The target was a CheW-like domain-containing protein from an Acidobacteriota bacterium, and the sequence used may represent one domain of it. Its site was a largely nonpolar surface assembled from strands, loops and a helix near the C terminus.

Target sequence: MNTAHLLFPQADFFLSLPADRIQRIQEAGSVVPFPGAGGAVRGLSVCGGRSRIVLNLPGLLPPGAAGSDMILADGPPLWVLLEGEADGLVLEIQAPLSFSTPVAKAPRPTGTMVICDRGERHSAGVAGLISTRRLLVSFRRTAGSLTAIPASGGTR

Starting binder, a helical miniprotein of 93 residues: MERKFLVFQEVIRQFLQRFYRKNKKKLKKFSEKEKEKLRKRLLKLGGEALQLFPKYFLPEDDMSEEEKKEKKRLSKETWKVVQKYINDFVDSL

The predicted pose of the binder on its target:
Amino acid sequence: MNTAHLLFPQADFFLSLPADRIQRIQEAGSVVPFPGAGGAVRGLSVCGGRSRIVLNLPGLLPPGAAGSDMILADGPPLWVLLEGEADGLVLEIQAPLSFSTPVAKAPRPTGTMVICDRGERHSAGVAGLISTRRLLVSFRRTAGSLTAIPASGGTR
Amino acid sequence: MERKFLVFQEVIRQFLQRFYRKNKKKLKKFSEKEKEKLRKRLLKLGGEALQLFPKYFLPEDDMSEEEKKEKKRLSKETWKVVQKYINDFVDSL
Repeated sequence: MNTAHLLFPQADFFLSLPADRIQRIQEAGSVVPFPGAGGAVRGLSVCGGRSRIVLNLPGLLPPGAAGSDMILADGPPLWVLLEGEADGLVLEIQAPLSFSTPVAKAPRPTGTMVICDRGERHSAGVAGLISTRRLLVSFRRTAGSLTAIPASGGTR
Repeated sequence: MERKFLVFQEVIRQFLQRFYRKNKKKLKKFSEKEKEKLRKRLLKLGGEALQLFPKYFLPEDDMSEEEKKEKKRLSKETWKVVQKYINDFVDSL
């Protein structure tokens, strides 16, 4: 019997994350954008009493895996505060969330190898299992493009 | 490398501007004790942010020894700027 993973929708598939890689889950808060980050980094936030970097997960994926169909969300975006070597990072994801135990191996959804170790089948569908190691590699590649200084003052 | 630290400095400046806009009424009423508590909190948060930034945006995996030294120098310079931004912000309340 496998351990339950956090399961959440992405495009026409799911992503999953082992529960031991999660420090906590909370509603999304305020973010100061990092200009020039290529869409993968939302910015800097203070949450859980610490400064953290908030990621826009679709921005770490190729366009096909990032999704183009939007359905009304069931609530505000959620933040998953990561554990371990990624503990300064936050994933912003969409509800609904569930904890689900995979029932079989599966191929990784197309385009997810940049952040996922393997695919797994859940009763709800196929998910890519996120690896925090791959997430960090993808983040570092994407974040290396930070070069712009904003010309104007910051209003949302 | 230097540009990334300048971006970070601007992010801190924007954070303080947004913080002021959202809390203006409360901040105008702060006592000197409350201002000092705020200063300490902001300096702690700014220091934490400056520890995070080079960890994630300037990994040392492929850096030469000269690049590592430059990163340390720029971090120290950036910390002075962040402290100045925070102290000026609190002093202007």

The binder's first helix lay along target Val32, Phe34 and Pro35, while its second reached target Leu44, Ile53, Leu136 and Phe139. All structures and changes in binding described here were computed by a model that judged predicted interfaces, and none was measured. Each design was compared with the parent, the best design up to that point.

The first design put phenylalanine in place of Tyr56 and glycine in place of Ser75. Tyr56, in the second helix, had lain against target Ile53, Gly88, Leu89, Leu136 and Phe139 and hydrogen-bonded to the backbone of Glu85 and Gly88; Ser75, in the third, had no lasting target contact. Predicted affinity increased, and both mutations were kept. Phe56 gave up the hydrogen bonds but stayed against Leu89, Leu136 and Phe139, while Gly75 remained off the interface. A plain aromatic ring plausibly suited those greasy neighbours, although neither mutation could be credited separately.

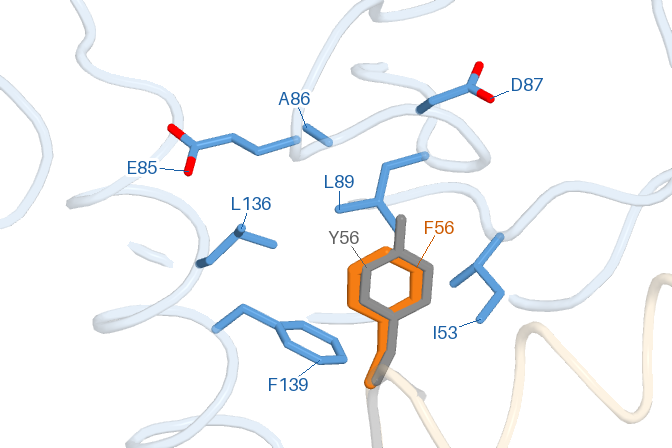
Phenylalanine in place of Tyr56 near target Leu89, Leu136 and Phe139, with the old side chain gray, the new one orange and target residues blue. Here and below, any dashes link polar atoms that lie close in one sampled model; the discussion ignores those that don't recur across predictions.

Next came tyrosine in place of Glu10, a first-helix residue that had rested against target Ile149. The modelled interaction got stronger, and this design became the parent. Tyr10 touched both Ile149 and Pro35 of the target. Its broad ring probably covered these nonpolar loop residues better than a charged carboxylate could.

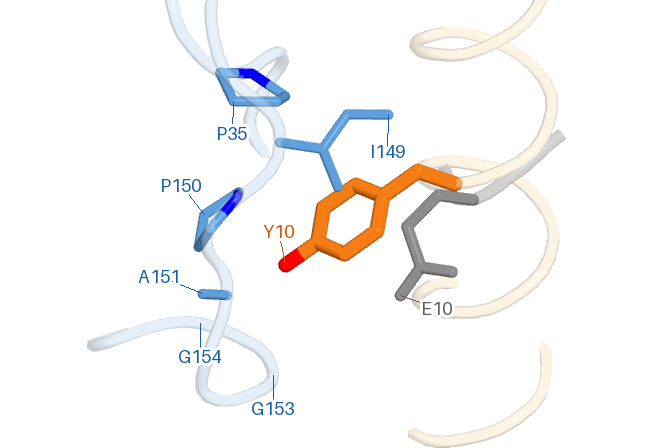
Tyrosine in place of Glu10, with target Pro35, Ile149 and Pro150.

The third design combined glutamate in place of Gln14 with methionine in place of Gly46. Gln14 had only grazed target Val32, and Gly46 had no regular partner on the target. Predicted affinity was higher, so both were carried forward. Glu14 still grazed Val32, Met46 brushed target Val46 and Ser51, and binder Ala49 lost its contact with target Leu44. Such faint contacts explained little. Methionine may have steadied the second helix, as it favors helices more than glycine does, but it was not tested alone.

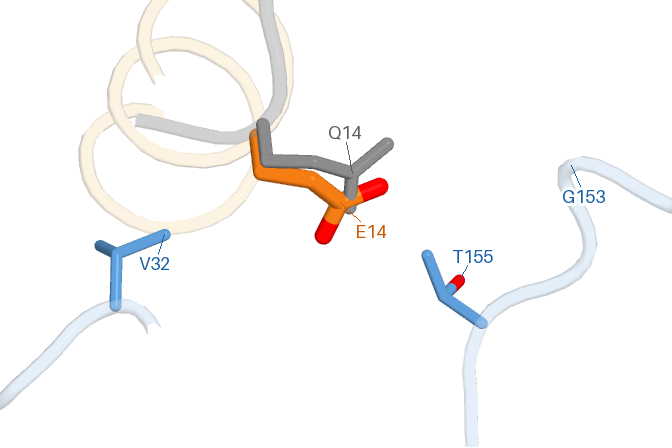
Glutamate in place of Gln14, with target Val32, Gly153 and Thr155.

Glutamine was then tried in place of Tyr10, whose ring in this parent covered target Pro35, Ile149 and Pro150. Predicted affinity decreased sharply, and the parent was retained. Gln10 made only a glancing contact with Pro35, and binder Lys4 lost its hold on target Gly144 and Leu146. The loss of the ring's nonpolar surface was a possible cause.

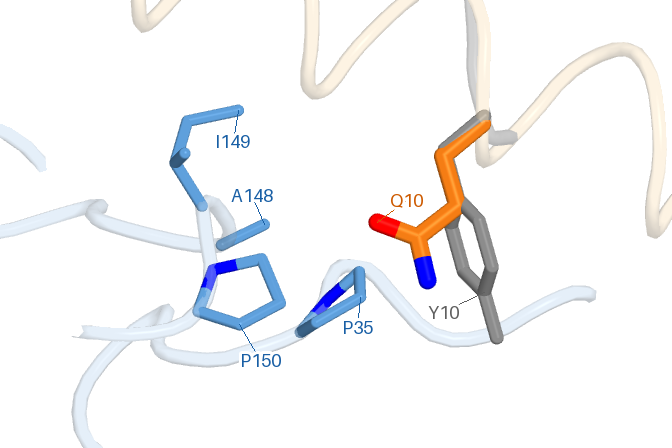
Glutamine in place of Tyr10, with target Pro35, Ile149 and Pro150.

Another design paired glutamine in place of Tyr10 with arginine in place of Lys44. Tyr10 had lain on the same proline and isoleucine patch, whereas Lys44, in the second helix, had made no consistent target contact. Predicted affinity was about the same as the parent's, and neither mutation was adopted. Gln10 had no lasting contact, and Arg44 merely brushed target Gly49. These contacts did not explain why glutamine was tolerated here, which left the cost of losing the ring uncertain.

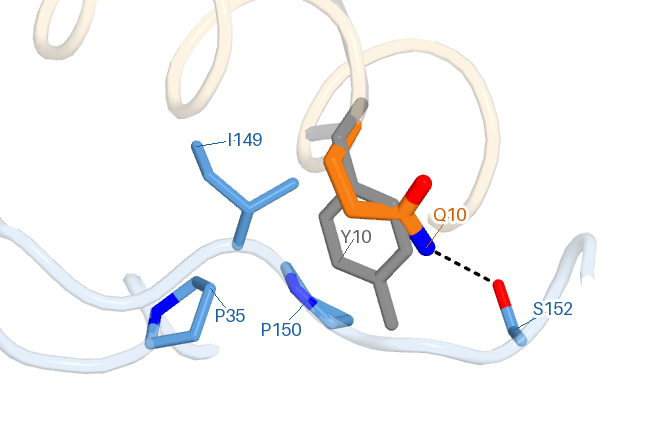
Glutamine in place of Tyr10, with target Pro35, Ile149, Pro150 and Ser152.

Arginine in place of Lys44, a residue without a regular target partner, was also examined alone. The modelled interaction was essentially unchanged, and the parent stood. Arg44 formed a hydrogen bond to the backbone of target Gly49. An exposed bond of this kind may do little more than replace one to water, and it gave no clear evidence that arginine had compensated for glutamine in the previous design.

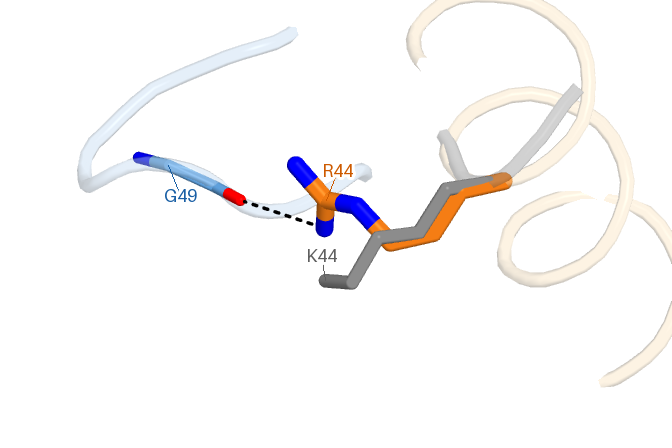
Arginine in place of Lys44, with target Gly49.

In the third helix, alanine went in place of Lys69, which had no persistent contact with the target. By the model, this design was about as likely to bind as the parent, and it was set aside. Ala69 also stayed clear of the target. Binder Lys4 lost its contacts with target Gly144 and Leu146, and binder Val7 left Leu146, suggesting that these peripheral contacts were dispensable.

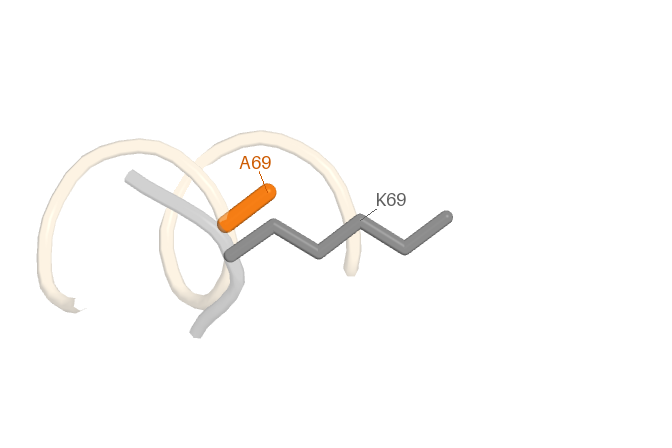
Alanine in place of Lys69, with no target residue near enough to be drawn.

The following design had glutamate in place of Asp62, in the loop after the second helix, where aspartate had not engaged the target. Predicted affinity held level, and the parent was unchanged. Glu62 found no partner either, as might be expected when the same charge is extended by one carbon away from the interface.

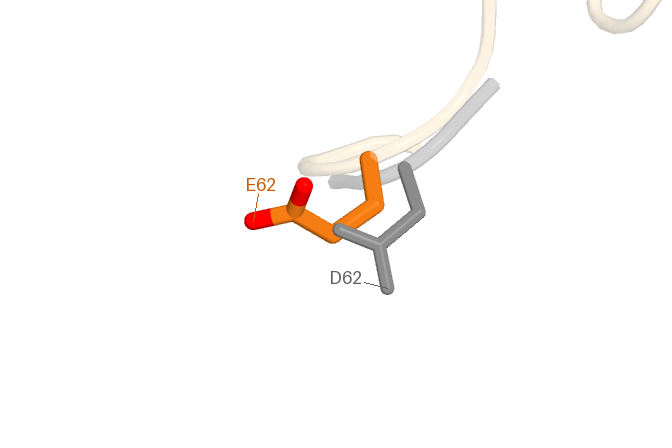
Glutamate in place of Asp62, with no target residue in range.

Glutamate in place of Arg41 was combined with valine in place of Phe57, both in the second helix. Arg41 had hydrogen-bonded to the backbone of target Gly49, and Phe57 had nestled among target Phe34, Val41, Ile53, Phe139 and Leu146. The modelled interaction got much weaker, and the design was dropped. Glu41 had no lasting contact, Val57 only skimmed target Phe139 and Ala143, and the salt bridge from binder Asp61 to target Arg140 disappeared. Valine was probably too small for the hydrophobic pocket, though the charge reversal at position 41 may also have contributed.

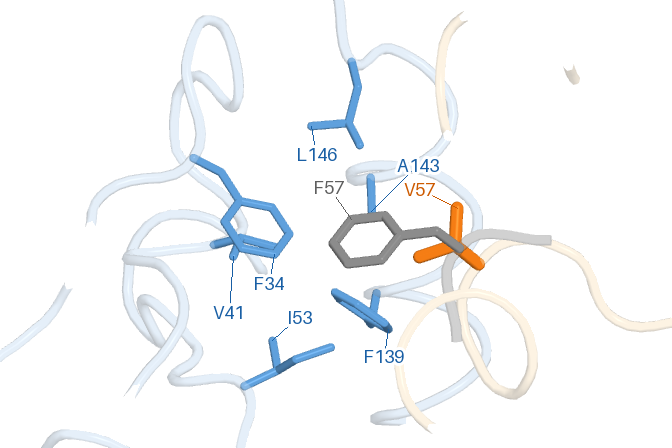
Valine in place of Phe57, with target Phe34, Val41, Ile53, Phe139, Ala143 and Leu146.

The tenth design carried phenylalanine in place of Val11 and asparagine in place of Arg41. Val11, in the first helix, had fitted between target Val32, Phe34 and Leu44, while Arg41 had bonded to the Gly49 backbone. It was far less likely to bind, by the model, and was not kept. The binder could not be placed on the target with confidence, so no new contacts could be assigned. A bulky ring may have overfilled the space valine occupied, but the loss of Arg41 could not be excluded as a cause.

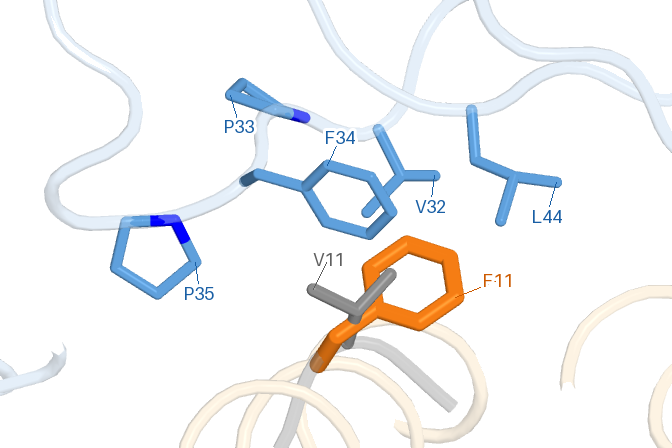
Phenylalanine in place of Val11, with target Val32, Phe34 and Leu44.

Asparagine in place of Tyr10 came together with leucine in place of Gln17. The tyrosine had covered target Pro35, Ile149 and Pro150; Gln17 had no regular target contact. Predicted affinity was lower, and the parent remained. Asn10 just reached Pro150, Leu17 stayed off the interface, and binder Glu14 settled against target Val32. A short polar side chain probably served the patch poorly, although the second mutation and the mixed glutamine results limited that inference.

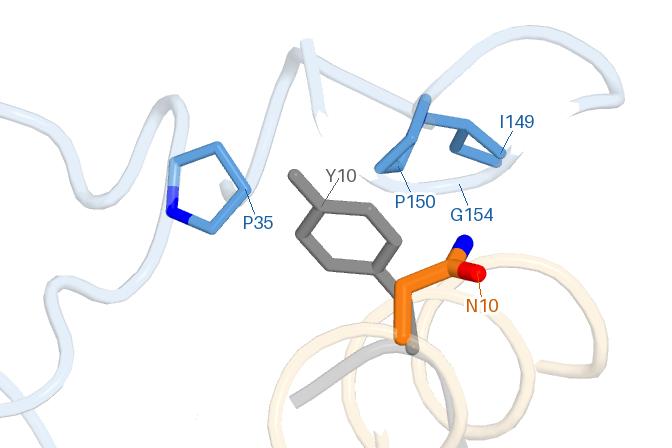
Asparagine in place of Tyr10, with target Pro35, Ile149 and Pro150.

The next pair was alanine in place of Val11 and lysine in place of Arg21. Val11 had contacted target Val32, Phe34 and Leu44, and Arg21 had held no steady position against the target. Predicted affinity decreased, and both were discarded. Ala11 retained only Phe34, Lys21 made no lasting contact, and binder Val7 shifted from target Pro35 to Phe34. Alanine seemed to underfill the space, which together with the phenylalanine result suggested a preference for intermediate size.

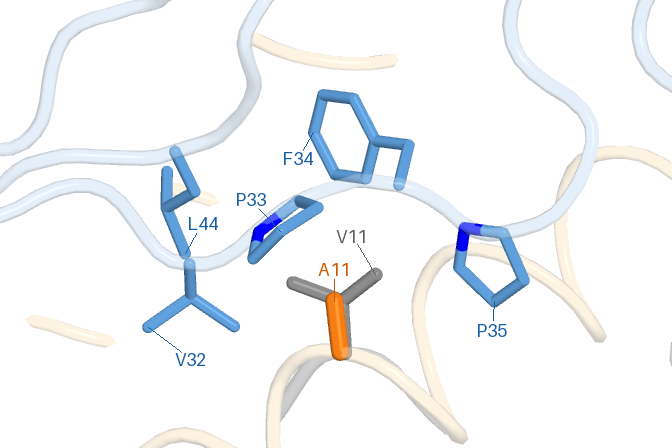
Alanine in place of Val11, with target Val32, Phe34 and Leu44.

Glutamate in place of Tyr10 was then joined by aspartate in place of Arg41. The old residues had engaged the target's Pro35, Ile149 and Pro150 patch and its Gly49 backbone, respectively. Predicted affinity was far lower, and the parent was kept. The binder adopted a different pose, with Glu10 lacking any stable contact and Asp41 against target Ile53. Removing both interactions while adding negative charge may have undermined the original arrangement. Every design that replaced Arg41 had fared much worse in the model, but always with a second interface mutation.

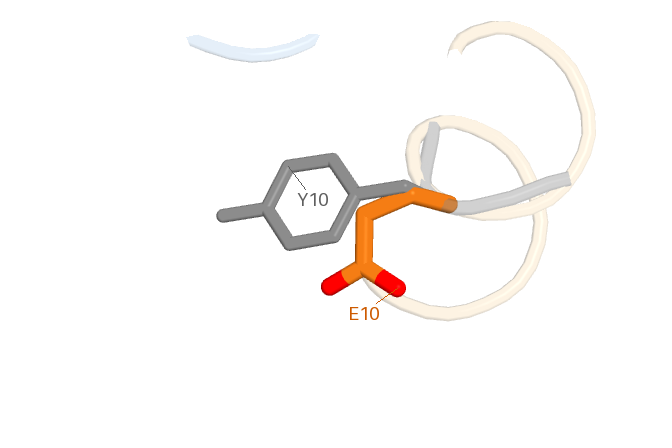
Glutamate in place of Tyr10, with the old binder laid onto the new pose and no target residue close enough to draw.

Methionine was introduced in place of Pro54, which sat in the second helix without a lasting target contact. The modelled interaction got stronger, and this design became the new parent. Met54 did not engage the target either, but binder Glu48 gained a hydrogen bond to the backbone of target Ser51, and binder Ala49 met target Leu44 again. Proline lacks the amide hydrogen needed for helical hydrogen bonding, so its removal may have let this helix seat better.

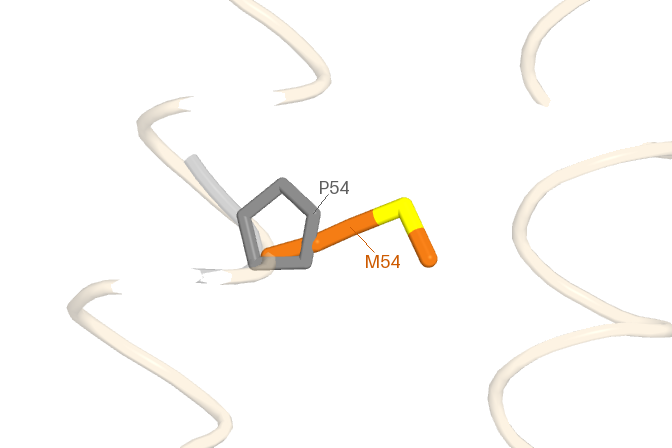
Methionine in place of Pro54, with no target residue nearby to draw.

A further design placed arginine in place of Val7 and threonine in place of Val11. Val7 had touched target Pro35 and Leu146, and Val11 had touched Val32, Phe34 and Leu44. This design was less likely to bind, by the model, and was not pursued. Thr11 kept valine's partners and Arg7 kept Pro35, but binder positions 4, 7, 53 and 57 all lost contact with target Leu146. Either a charge beside that leucine or a hydroxyl among nonpolar residues could have been responsible.

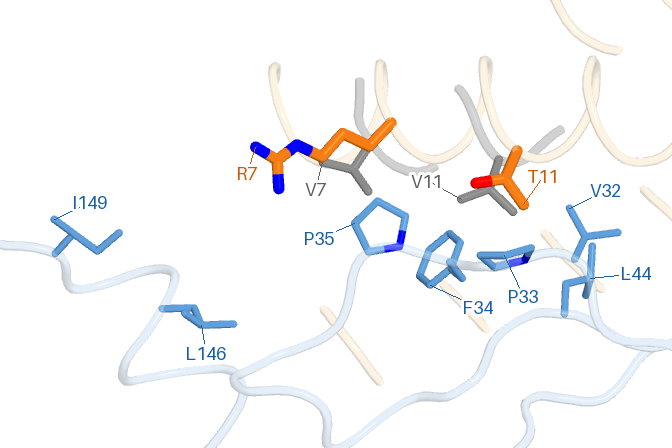
Arginine in place of Val7 and threonine in place of Val11, with target Val32, Phe34, Pro35, Leu44 and Leu146.

Lysine in place of Glu32 was tested with tyrosine in place of Phe56. Glu32 had no regular target contact, while Phe56 had lain against target Ala86, Leu89, Leu136 and Phe139. Predicted affinity showed no clear change, and the parent was retained. Lys32 stayed off the interface; Tyr56 kept the ring's partners and added hydrogen bonds to the backbone of target Glu85 and Asp87. Either ring thus appeared acceptable, which cautioned against crediting the first design's gain to phenylalanine alone.

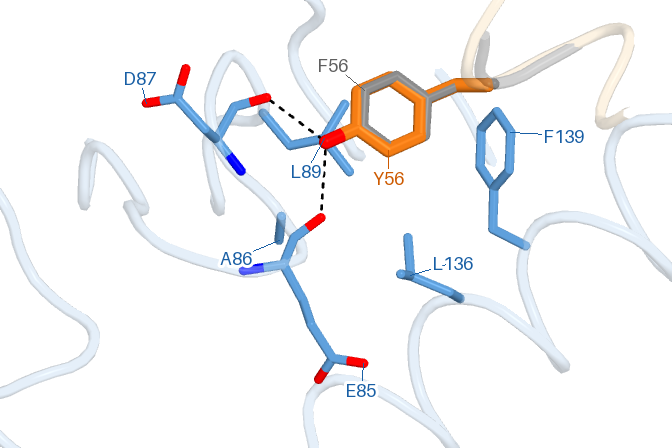
Tyrosine in place of Phe56, with target Glu85, Asp87, Leu89, Leu136 and Phe139.

Arginine was also tried in place of Glu14, which had lightly touched target Val32. The modelled interaction stayed about as strong, and the mutation was not taken up. Arg14 came close to the like charge of target Arg156, while binder Arg18 gained contact with Val32. Any repulsion was apparently small or offset, perhaps because Arg156 was the exposed last residue of the target chain.

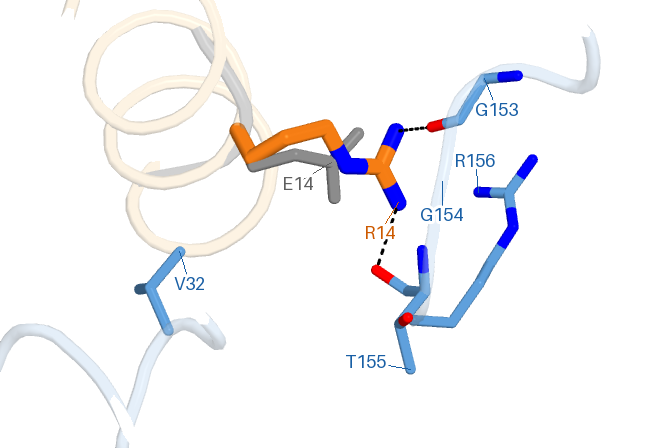
Arginine in place of Glu14, with target Val32 and Arg156.

The best design overall was the parent that acquired Met54, and it also carried Tyr10, Glu14, Met46, Phe56 and Gly75. Its predicted affinity was far higher than that of the starting binder, and its interface was modelled with confidence.

Final sequence: MERKFLVFQYVIREFLQRFYRKNKKKLKKFSEKEKEKLRKRLLKLMGEALQLFMKFFLPEDDMSEEEKKEKKRLGKETWKVVQKYINDFVDSL

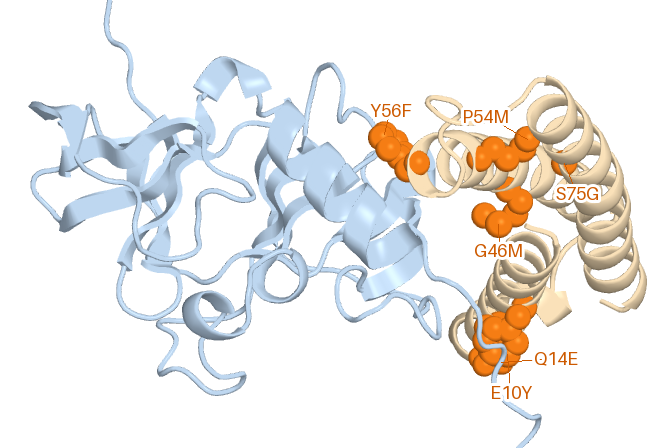
The whole final complex, with the target pale blue, the binder pale orange and side chains that differ from the start as orange spheres.

The predictions favored a binder that covered this target's nonpolar surface with side chains of matching size. On the first helix, that meant tyrosine at position 10 over target Pro35, Ile149 and Pro150, and valine at positions 7 and 11, the latter between target Val32, Phe34 and Leu44. On the second, it meant phenylalanine or tyrosine at 56 against target Leu136 and Phe139, and a large hydrophobic ring at 57 in the pocket lined by target Phe34, Val41 and Ile53. Binder Phe15, Leu45, Leu52 and Phe53 completed this surface, with polar links from Glu48 to target Ser51 and from Asp61 to target Arg140, though none of these was varied.

The model also favored methionine over proline at position 54, while an added hydrogen bond at 44 and mutations at 62 and 69 brought no benefit. Choices to avoid, on predictions drawn mostly from paired mutations, were replacing Arg41, shrinking Phe57, changing the size of Val11, making positions 7 and 11 polar together and, less consistently, exchanging Tyr10 for a smaller polar residue.